An arginine stands out on this site, a positive charge on a helical surface that also offers leucines, a proline, glutamines and several acidic side chains. The surface belongs to a bacterial DUF1330 domain-containing protein, and the binder is a nanobody of 118 residues.

Target sequence: MATYLVGHIRIKDAILWQQYVDGVRESLRAFAAEVVFRGAKTAVLAGEHPYEQVVLIHFADQAMLQQWFSSQEYQSLIPLRDRAAEVMIASYEG

Starting nanobody: QVQLVESGGGLVQPGGSLRLSCVASGFTVRDFIMNWFRQAPGKEREFVAGVFSGDGFTYYADSVKGRFTVSRDDAKNTVYLQMNSLKPEDTGVYYCKRLALGDLPGLWGQGTQVTVSS

Co-folded model of the target and the binder:
């Protein structure tokens, strides 16, 4: 079952955020994952949504996403991520 | 040409100390996030410690917090890992890594062996 990671981002430090993005791109190489979409919020059409940007990453299945997320290479980026931004990250099946 | 050269590894008894060096050539370490990783035989490389570009904020894996200190000497273009209170489980090859930045790829050094044994 195809799995998508959806990350919602409010950037605190744009330079560190770009370094995080670059590190994530490198870490995804072994997991056959693809960034499908990256964009900026233009409006809230209903409800509440305080984040400013979104990323969608495709994985073959939930196991591949879990393996990447728990990998030492990705985990080493989390201190950078948290200094660079406030995030909410969730996974979905479709 | 860019490279990272680690040194300072060796054989040490439990409870001992070592200081590793990672000398960079071809780029300025201050401009990059620099990490230390280690690899025990038969295991994947695991994160140990890192230092941010610029202000030099440091961060550590839980397994080494309070025992290891990463630092950066900009004048010598060198990153250090001070390892205290060493344990047998710290044994492995220690690698310096420059994280990717824009079009500049990540870079690994060749590694230096640390063996903690009585």
């Amino acid at each position: 079952m195809a799995t998508y990671l959806v990350g919602h981002i409010r950037i605190k430090d744009a330079i560190l955020w770009q370094q995080y993005v670059d590190g994530v791109r490198e870490s995804l190489r072994a997991f056959a994952a693809e960034v499908v979409f990256r964009g900026a919020k233009t409006a809230v059409l209903a409800g509440e949504h305080p984040y400013e940007q979104v990323v969608l990453i495709h994985f073959a299945d939930q196991a591949m996403l879990q393996q990447w997320f728990s990998s030492q290479e990705y985990q080493s980026l989390i201190p950078l991520r948290d200094r660079a931004a406030e995030v909410m990250i969730a996974s979905y099946e479709g | 040409q860019v490279q990272l050269v680690e040194s300072g590894g060796g054989l040490v008894q439990p409870g001992g100390s070592l200081r590793l060096s990672c000398v960079a050539s071809g780029f300025t370490v201050r401009d990059f996030i620099m990490n230390w990783f280690r690899q025990a035989p038969g295991k994947e490389r695991e994160f140990v410690a890192g230092v941010f570009s610029g202000d030099g904020f440091t961060y550590y894996a839980d397994s080494v917090k309070g025992r290891f200190t990463v630092s950066r000497d900009d004048a010598k273009n060198t990153v250090y890992l001070q390892m205290n209170s060493l344990k047998p489980e710290d044994t492995g090859v220690y690698y310096c890594k420059r994280l990717a930045l824009g079009d500049l790829p990540g870079l690994w050094g060749q590694g230096t062996q640390v063996t903690v044994s009585s």

Every effect described here comes from comparing computed structures of the complex, and nothing has been measured. Residues are numbered sequentially along each chain, without an antibody numbering scheme.

At the start, the nanobody's CDR2 covers the target's L16, P79, L80 and the arginine, R83. CDR3 lies against target Q19, D22, R25 and E26 and reaches E73, CDR1 meets Q19 and L80, and the framework rests on Q72 and S76. Every substitution is made in the nanobody, starting from the running best.

## Trial 1: D55R

D55 in CDR2 forms a salt bridge with the target's R83. D55R is predicted to weaken binding greatly. The complex no longer has a reliable modelled arrangement. The likely reason is charge reversal, which turns an attractive pair into neighbouring positive side chains. The starting design remains the running best.

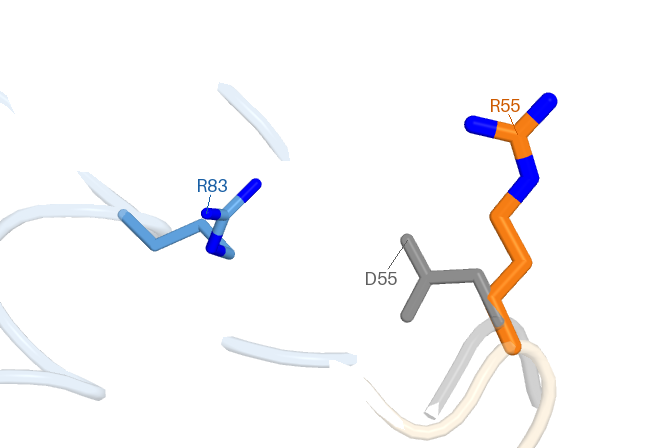
D55R beside R83, with the old side chain in gray, the new one in orange and target residues in blue. These views use one predicted model apiece and draw its polar contacts as dashes; only those that persist from model to model count as bonds in the text.

## Trial 2: G106S

G106 in CDR3 hydrogen-bonds through its backbone to the target's E26. Against the running best, G106S is computed to bind better. Serine keeps the backbone bond and adds one from its side chain, while the nanobody's K97 loses its salt bridge to E26. A hydroxyl is a good donor for a carboxylate, and the exchange appears worthwhile. G106S is carried forward.

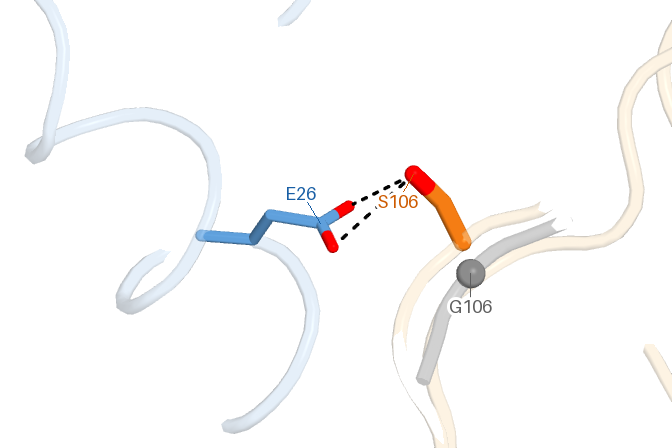
G106S and the target's E26.

## Trial 3: N35G

N35, at the end of CDR1, only grazes the target's S76. Following N35G, predicted binding is sharply reduced. The nanobody cannot be placed with confidence, and so faint a contact does not explain this. Asparagine may support the nanobody's own binding face, which a flexible glycine could loosen. N35 stays.

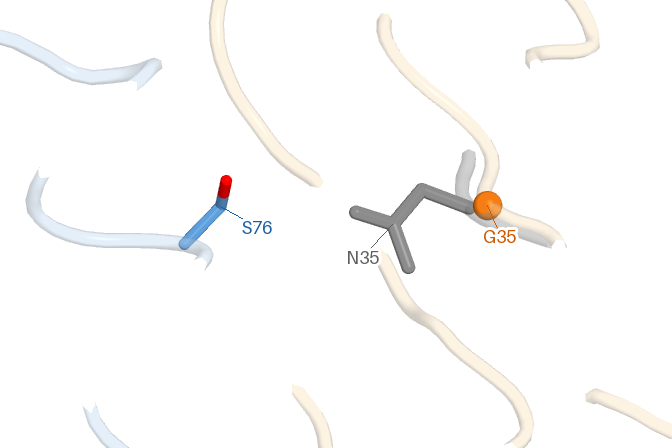
N35G and the target's S76.

## Trial 4: L101H

L101 in CDR3 packs against the target's Q19. On this prediction, L101H would make binding stronger. Histidine leans on the same glutamine, so the contacts do not explain the gain, though a polar ring may suit an amide neighbour better than leucine does. L101H joins the running best.

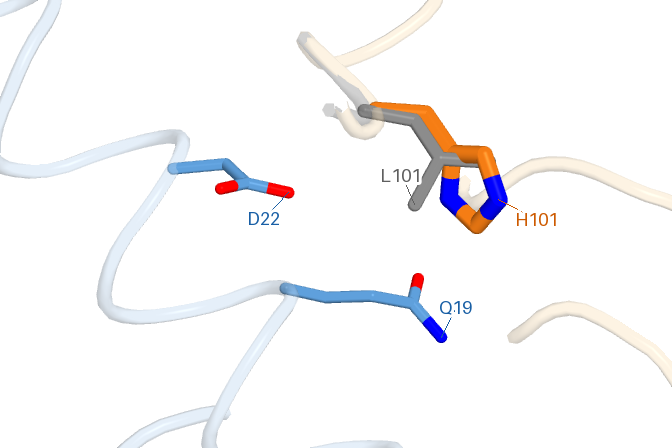
L101H with target residues Q19 and D22.

## Trial 5: I33A+F57A+D103T

I33 in CDR1 packs against target Q19 and L80, F57 in CDR2 lies on R83, and D103 in CDR3 has no persistent partner. I33A+F57A+D103T is predicted to improve binding.

A33 now just brushes Q19, A57 does the same to R83, and T103 still has no regular contact. The gains lie elsewhere: the nanobody's F52 packs on P79, S53 hydrogen-bonds to Q19, and A100 packs on D22. Removing bulk may let the loops settle closer, but no single substitution can take the credit. All three are kept.

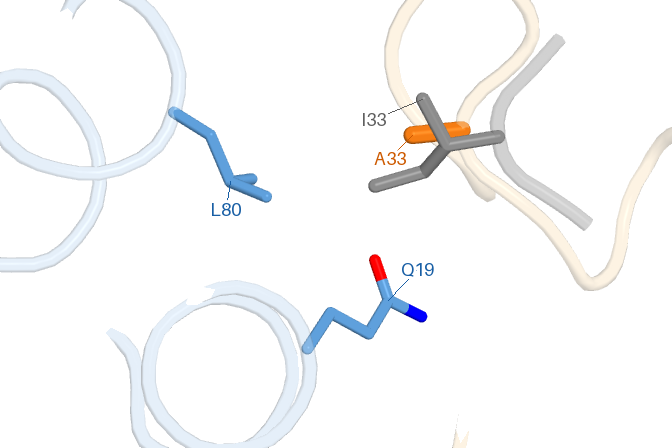
I33A with target residues Q19 and L80.

## Trial 6: D31L+A100F+P105V

D31 in CDR1 lightly touches the target's Q19. In CDR3, A100 packs against D22 and P105 skims E26. Relative to the running best, D31L+A100F+P105V is computed to bind far worse. No dependable complex emerges. A phenyl ring may be too large for the space beside D22, although this trial cannot separate the three effects. None is kept.

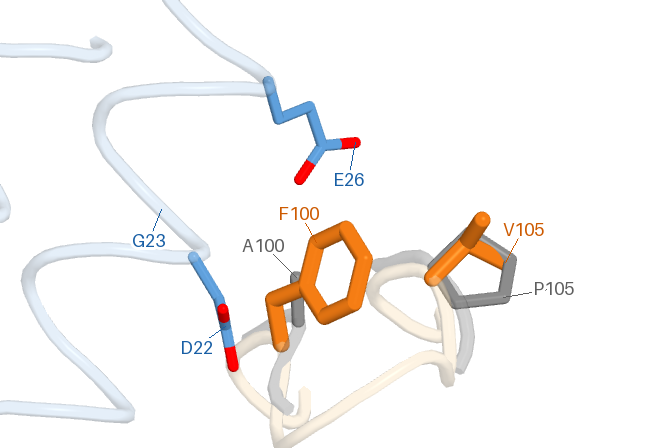
A100F and P105V with target residues D22, G23 and E26.

## Trial 7: F52Y+A100V+G102E

F52 in CDR2 packs against target P79, L80 and R83. A100 rests on D22, to which the backbone of G102 hydrogen-bonds. Following F52Y+A100V+G102E, predicted binding is greatly reduced.

The nanobody's position becomes uncertain, and each change offers a possible cause. Tyrosine brings a hydroxyl into a largely nonpolar contact, valine adds branching where alanine fitted, and glutamate places negative charge near D22. The set is discarded.

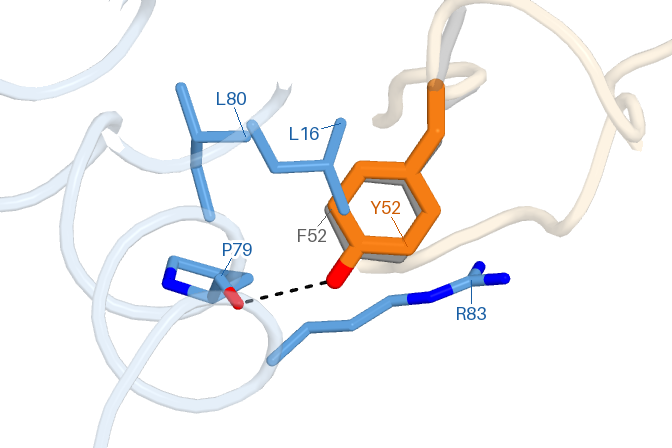
F52Y with target residues L16, P79, L80 and R83.

## Trial 8: L99I

L99 in CDR3 makes only glancing contact with target L77 and L80. On this prediction, L99I would make binding essentially no different. Isoleucine packs on L77, the nanobody's A33 packs on L80, and N35 hydrogen-bonds to the backbone of S76. Either isomer seems to suit this hydrophobic spot, and extra contacts need not bring a net gain. The running best keeps L99.

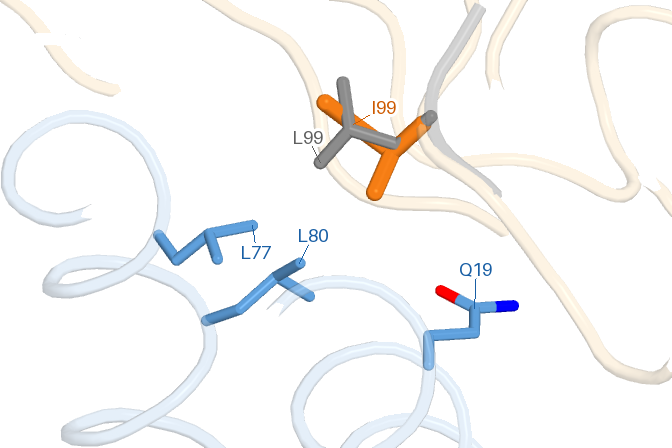
L99I with target residues Q19, L77 and L80.

## Trial 9: N35Y+F52Y+G102A

N35 sits at the edge of contact with target S76, F52 covers P79, L80 and R83, and G102 offers its backbone to D22. N35Y+F52Y+G102A is predicted to weaken binding severely.

There is no trustworthy complex to inspect. Tyrosine may crowd position 35, and alanine may restrict a turn that needs glycine. F52Y is shared with trial 7, but both sets also replace G102, so the cause remains open. Nothing is carried forward.

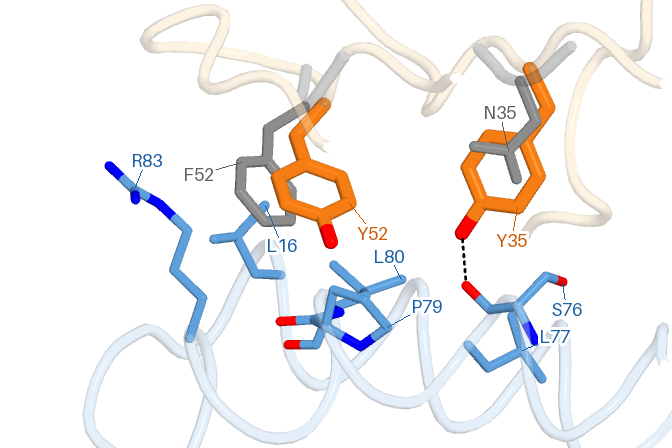
F52Y and N35Y with target residues L16, S76, L77, P79, L80 and R83.

## Trial 10: S53A

S53 in CDR2 hydrogen-bonds to the target's Q19. Compared with the running best, S53A is computed to bind worse. Alanine has no hydroxyl and scarcely reaches Q19. The likely cost is a hydrogen bond lost with nothing to replace it, and the substitution is dropped.

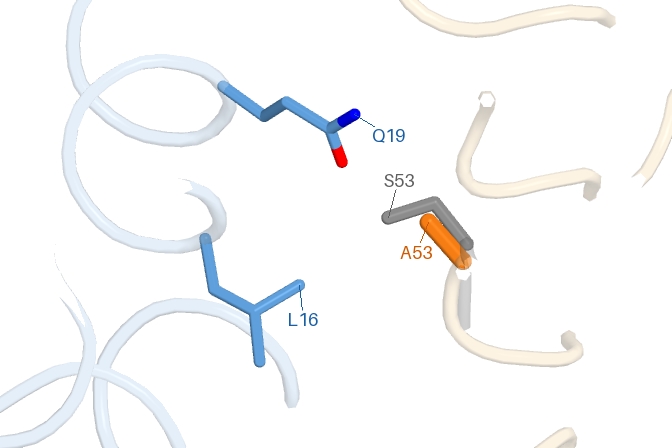
S53A with target residues L16 and Q19.

## Trial 11: A100N

A100 holds its methyl group against the target's D22. Following A100N, predicted binding falls steeply. The model cannot settle on a placement for the nanobody. Because this substitution stands alone, it shows that position 100 is sensitive, probably because even a modest amide needs more room than is available. A100 stays.

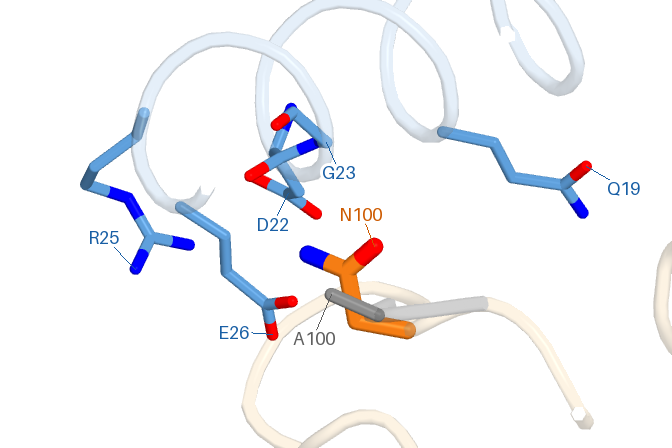
A100N with target residues Q19, D22, G23, R25 and E26.

## Trial 12: F52I

The ring of F52 spans target P79, L80 and R83. On this prediction, F52I would make binding weaker. Isoleucine packs on L16 instead, the nanobody's D55 loses its salt bridge to R83, and H101 loses its packing on Q19. Hydrophobicity alone seems insufficient: the broad, flat ring may also hold R83 where D55 can meet it. F52 is retained.

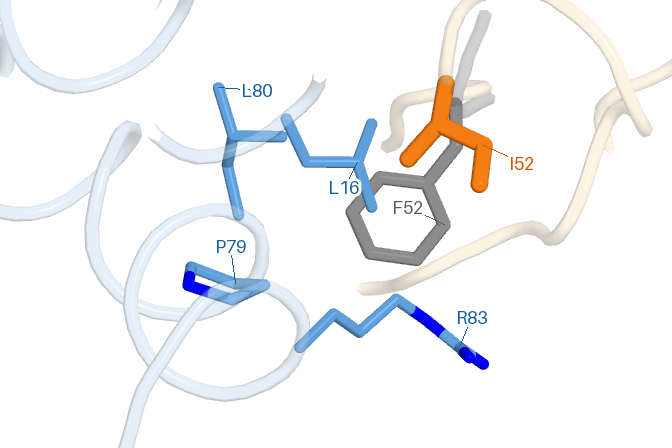
F52I with target residues L16, P79, L80 and R83.

## Trial 13: S53N

S53 again starts with its hydrogen bond to the target's Q19. S53N is predicted to weaken binding. Asparagine only brushes I15, L16 and Q19, and the nanobody's H101 slips off Q19.

Some contacts appear, with A33 packing on Q19, F52 packing on L16, and the backbone of A100 bonding to Q19. They apparently do not compensate for an amide that neither reproduces serine's bond nor packs well itself. The running best is unchanged.

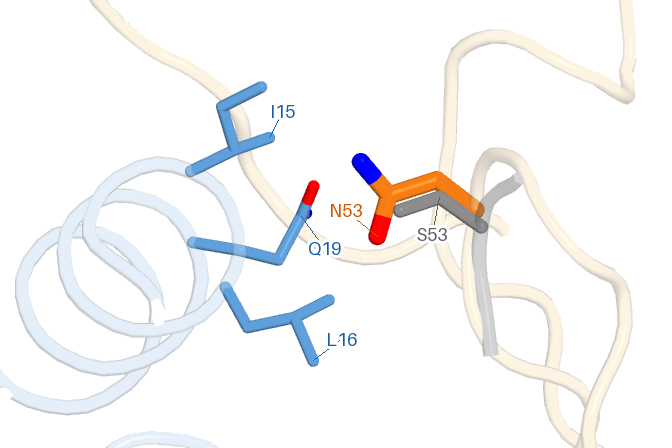
S53N with target residues I15, L16 and Q19.

## Trial 14: A100K

A100 lies against target D22, near the equally acidic E26. Set against the running best, A100K is computed to bind far worse. Lysine packs on D22 without forming a salt bridge. The nanobody's S106 loses its backbone bond to E26, while K97 regains its salt bridge there. As with asparagine, size is the likely problem, and a complementary charge does not rescue it. A100K is rejected.

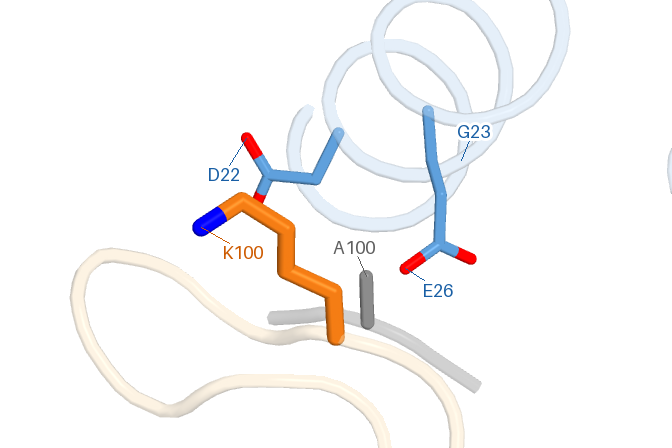
A100K with target residues D22, G23 and E26.

## Trial 15: P105V

P105 has only marginal contact with the target's E26. Following P105V, predicted binding is about the same. Valine touches E26 just as lightly, suggesting that the proline ring is dispensable here. This points to D31L, A100F or their combination as the likelier source of the loss in trial 6. The running best keeps P105.

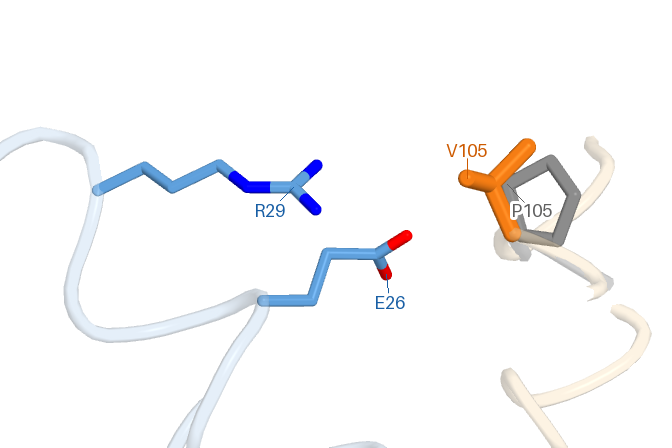
P105V with target residues E26 and R29.

## Trial 16: A33I+H101L+S106G

A33 grazes target Q19, H101 packs against it, and S106 bonds to E26 through both backbone and side chain. On this prediction, A33I+H101L+S106G, which restores three starting residues, would make binding much weaker.

I33 again packs on Q19 and L80, L101 lies on Q19, and G106 keeps only the backbone bond. The nanobody's F52 leaves P79 and S53 loses its bond to Q19. Both contacts arrived in trial 5, so their loss is consistent with isoleucine holding CDR2 away, although the three reversions are not separated. A33, H101 and S106 stay.

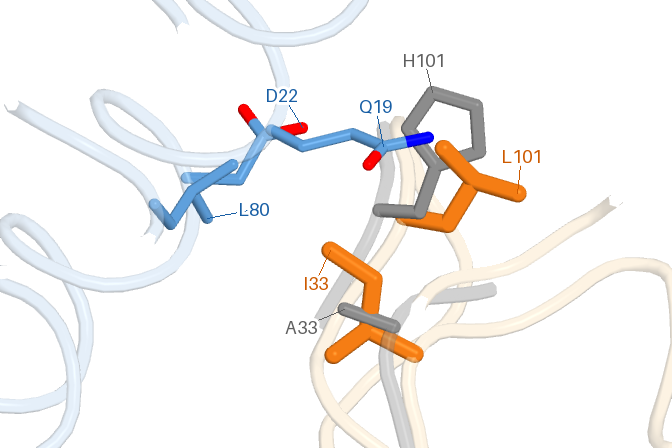
H101L and A33I with target residues Q19, D22 and L80.

## Trial 17: S53P

S53 supplies a hydroxyl to the target's Q19. S53P is predicted to improve binding. Proline gives up that bond and packs on L16. The nanobody's F52 also gains L16, while A33 packs on L80 and bonds to Q19 through its backbone.

Alanine and asparagine lost the serine bond too, but neither packed firmly on L16. Proline's nonpolar ring does, and it may also fix the loop in a favorable shape. S53P enters the running best.

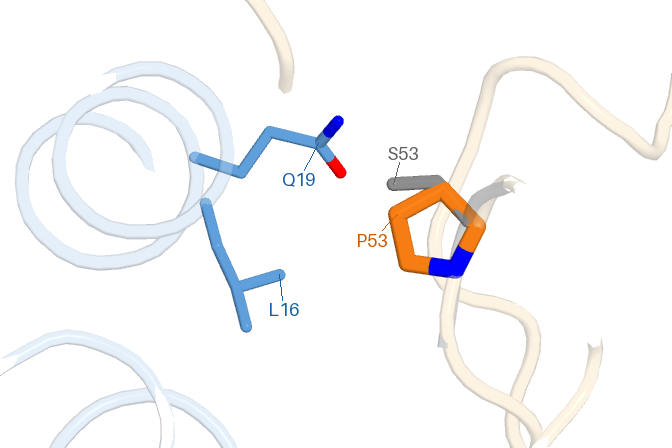
S53P with target residues L16 and Q19.

## Trial 18: A100H+G102Y+P105H

A100 packs against target D22, G102 bonds to it through the backbone, and P105 barely reaches E26. Next to the running best, A100H+G102Y+P105H is computed to bind far worse.

H100 and Y102 preserve the D22 contacts, and Y102 and H101 pack on the target's Q18, while H105 finds no lasting partner. However, the nanobody's S106 loses its backbone bond to E26, Y59 leaves L80, and framework E44 leaves Q72. Such scattered losses suggest that a bulkier CDR3 shifts the whole nanobody. The set is dropped.

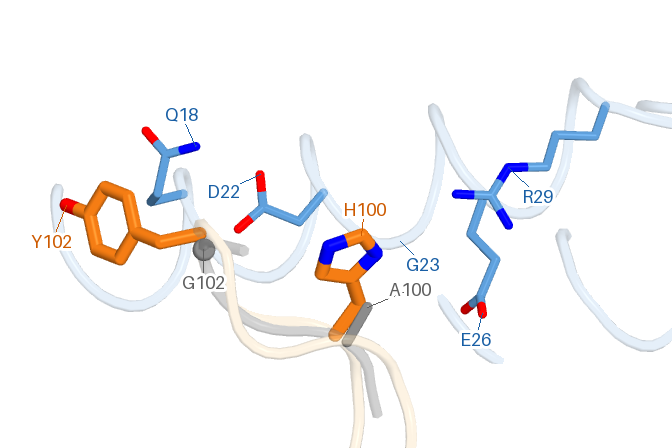
A100H and G102Y with target residues Q18, D22, G23, E26 and R29.

## Trial 19: Y59L

Y59 in CDR2 packs against target P79 and L80. Following Y59L, predicted binding is drastically reduced. No convincing arrangement of the complex remains. Aromatic rings stack well on proline, and leucine probably lacks the reach and flat face to do this job. Y59 is retained.

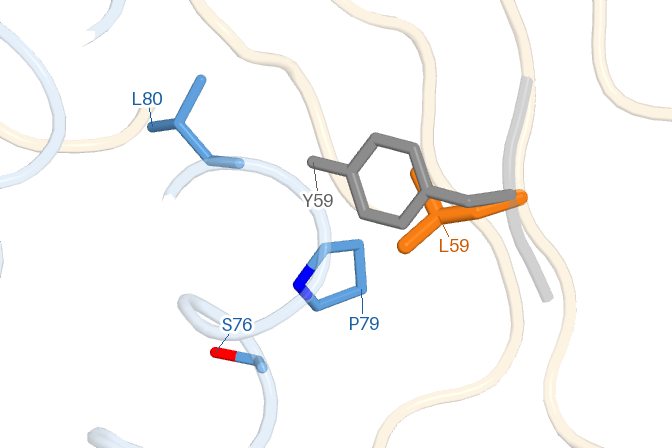
Y59L with target residues S76, P79 and L80.

## What this target wants from a binder

The best design overall comes from trial 17 and carries I33A+S53P+F57A+L101H+D103T+G106S. It is predicted to bind far better than the starting nanobody, and its interface is modelled with confidence.

Final nanobody: QVQLVESGGGLVQPGGSLRLSCVASGFTVRDFAMNWFRQAPGKEREFVAGVFPGDGATYYADSVKGRFTVSRDDAKNTVYLQMNSLKPEDTGVYYCKRLAHGTLPSLWGQGTQVTVSS

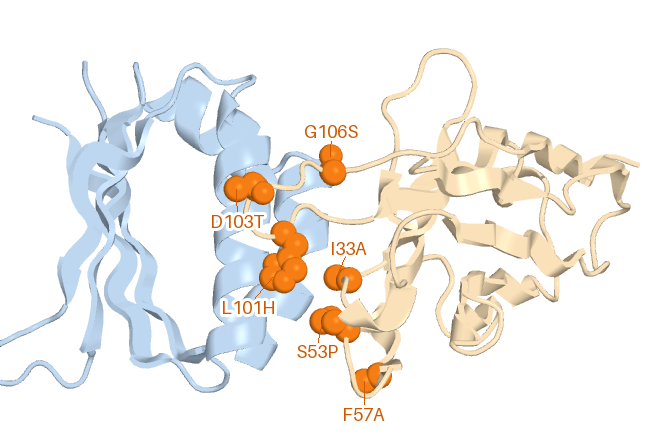
The final complex, with the target in pale blue, the nanobody in pale orange and side chains that differ from the start as orange spheres.

The predictions favor aromatic cover for the target's L16, P79, L80 and R83, supplied by nanobody F52 and Y59. Beside them, they favor proline at 53 against L16 and an acid at 55 opposite R83. Leucine or isoleucine serves at 99, near L77. A small residue at 33 belongs to the favored combination, though it is never tested alone.

Along the target's polar stretch, the predictions favor histidine at 101 on Q19, alanine at 100 against D22, and a serine hydroxyl at 106 for E26. The best design also keeps backbone bonds from D31 and A33 to Q19 and from G102 to D22, the salt bridge from K97 to E73, and framework contacts with Q72 and S76.

The predictions argue against positive charge at 55, aliphatic replacements for the rings at 52 and 59, glycine at 35, and alanine or asparagine at 53. Replacing G102 is suspect, though it is only tried in combinations. Above all, avoid enlarging A100: every design that does so, alone or with other substitutions, is predicted to bind far worse.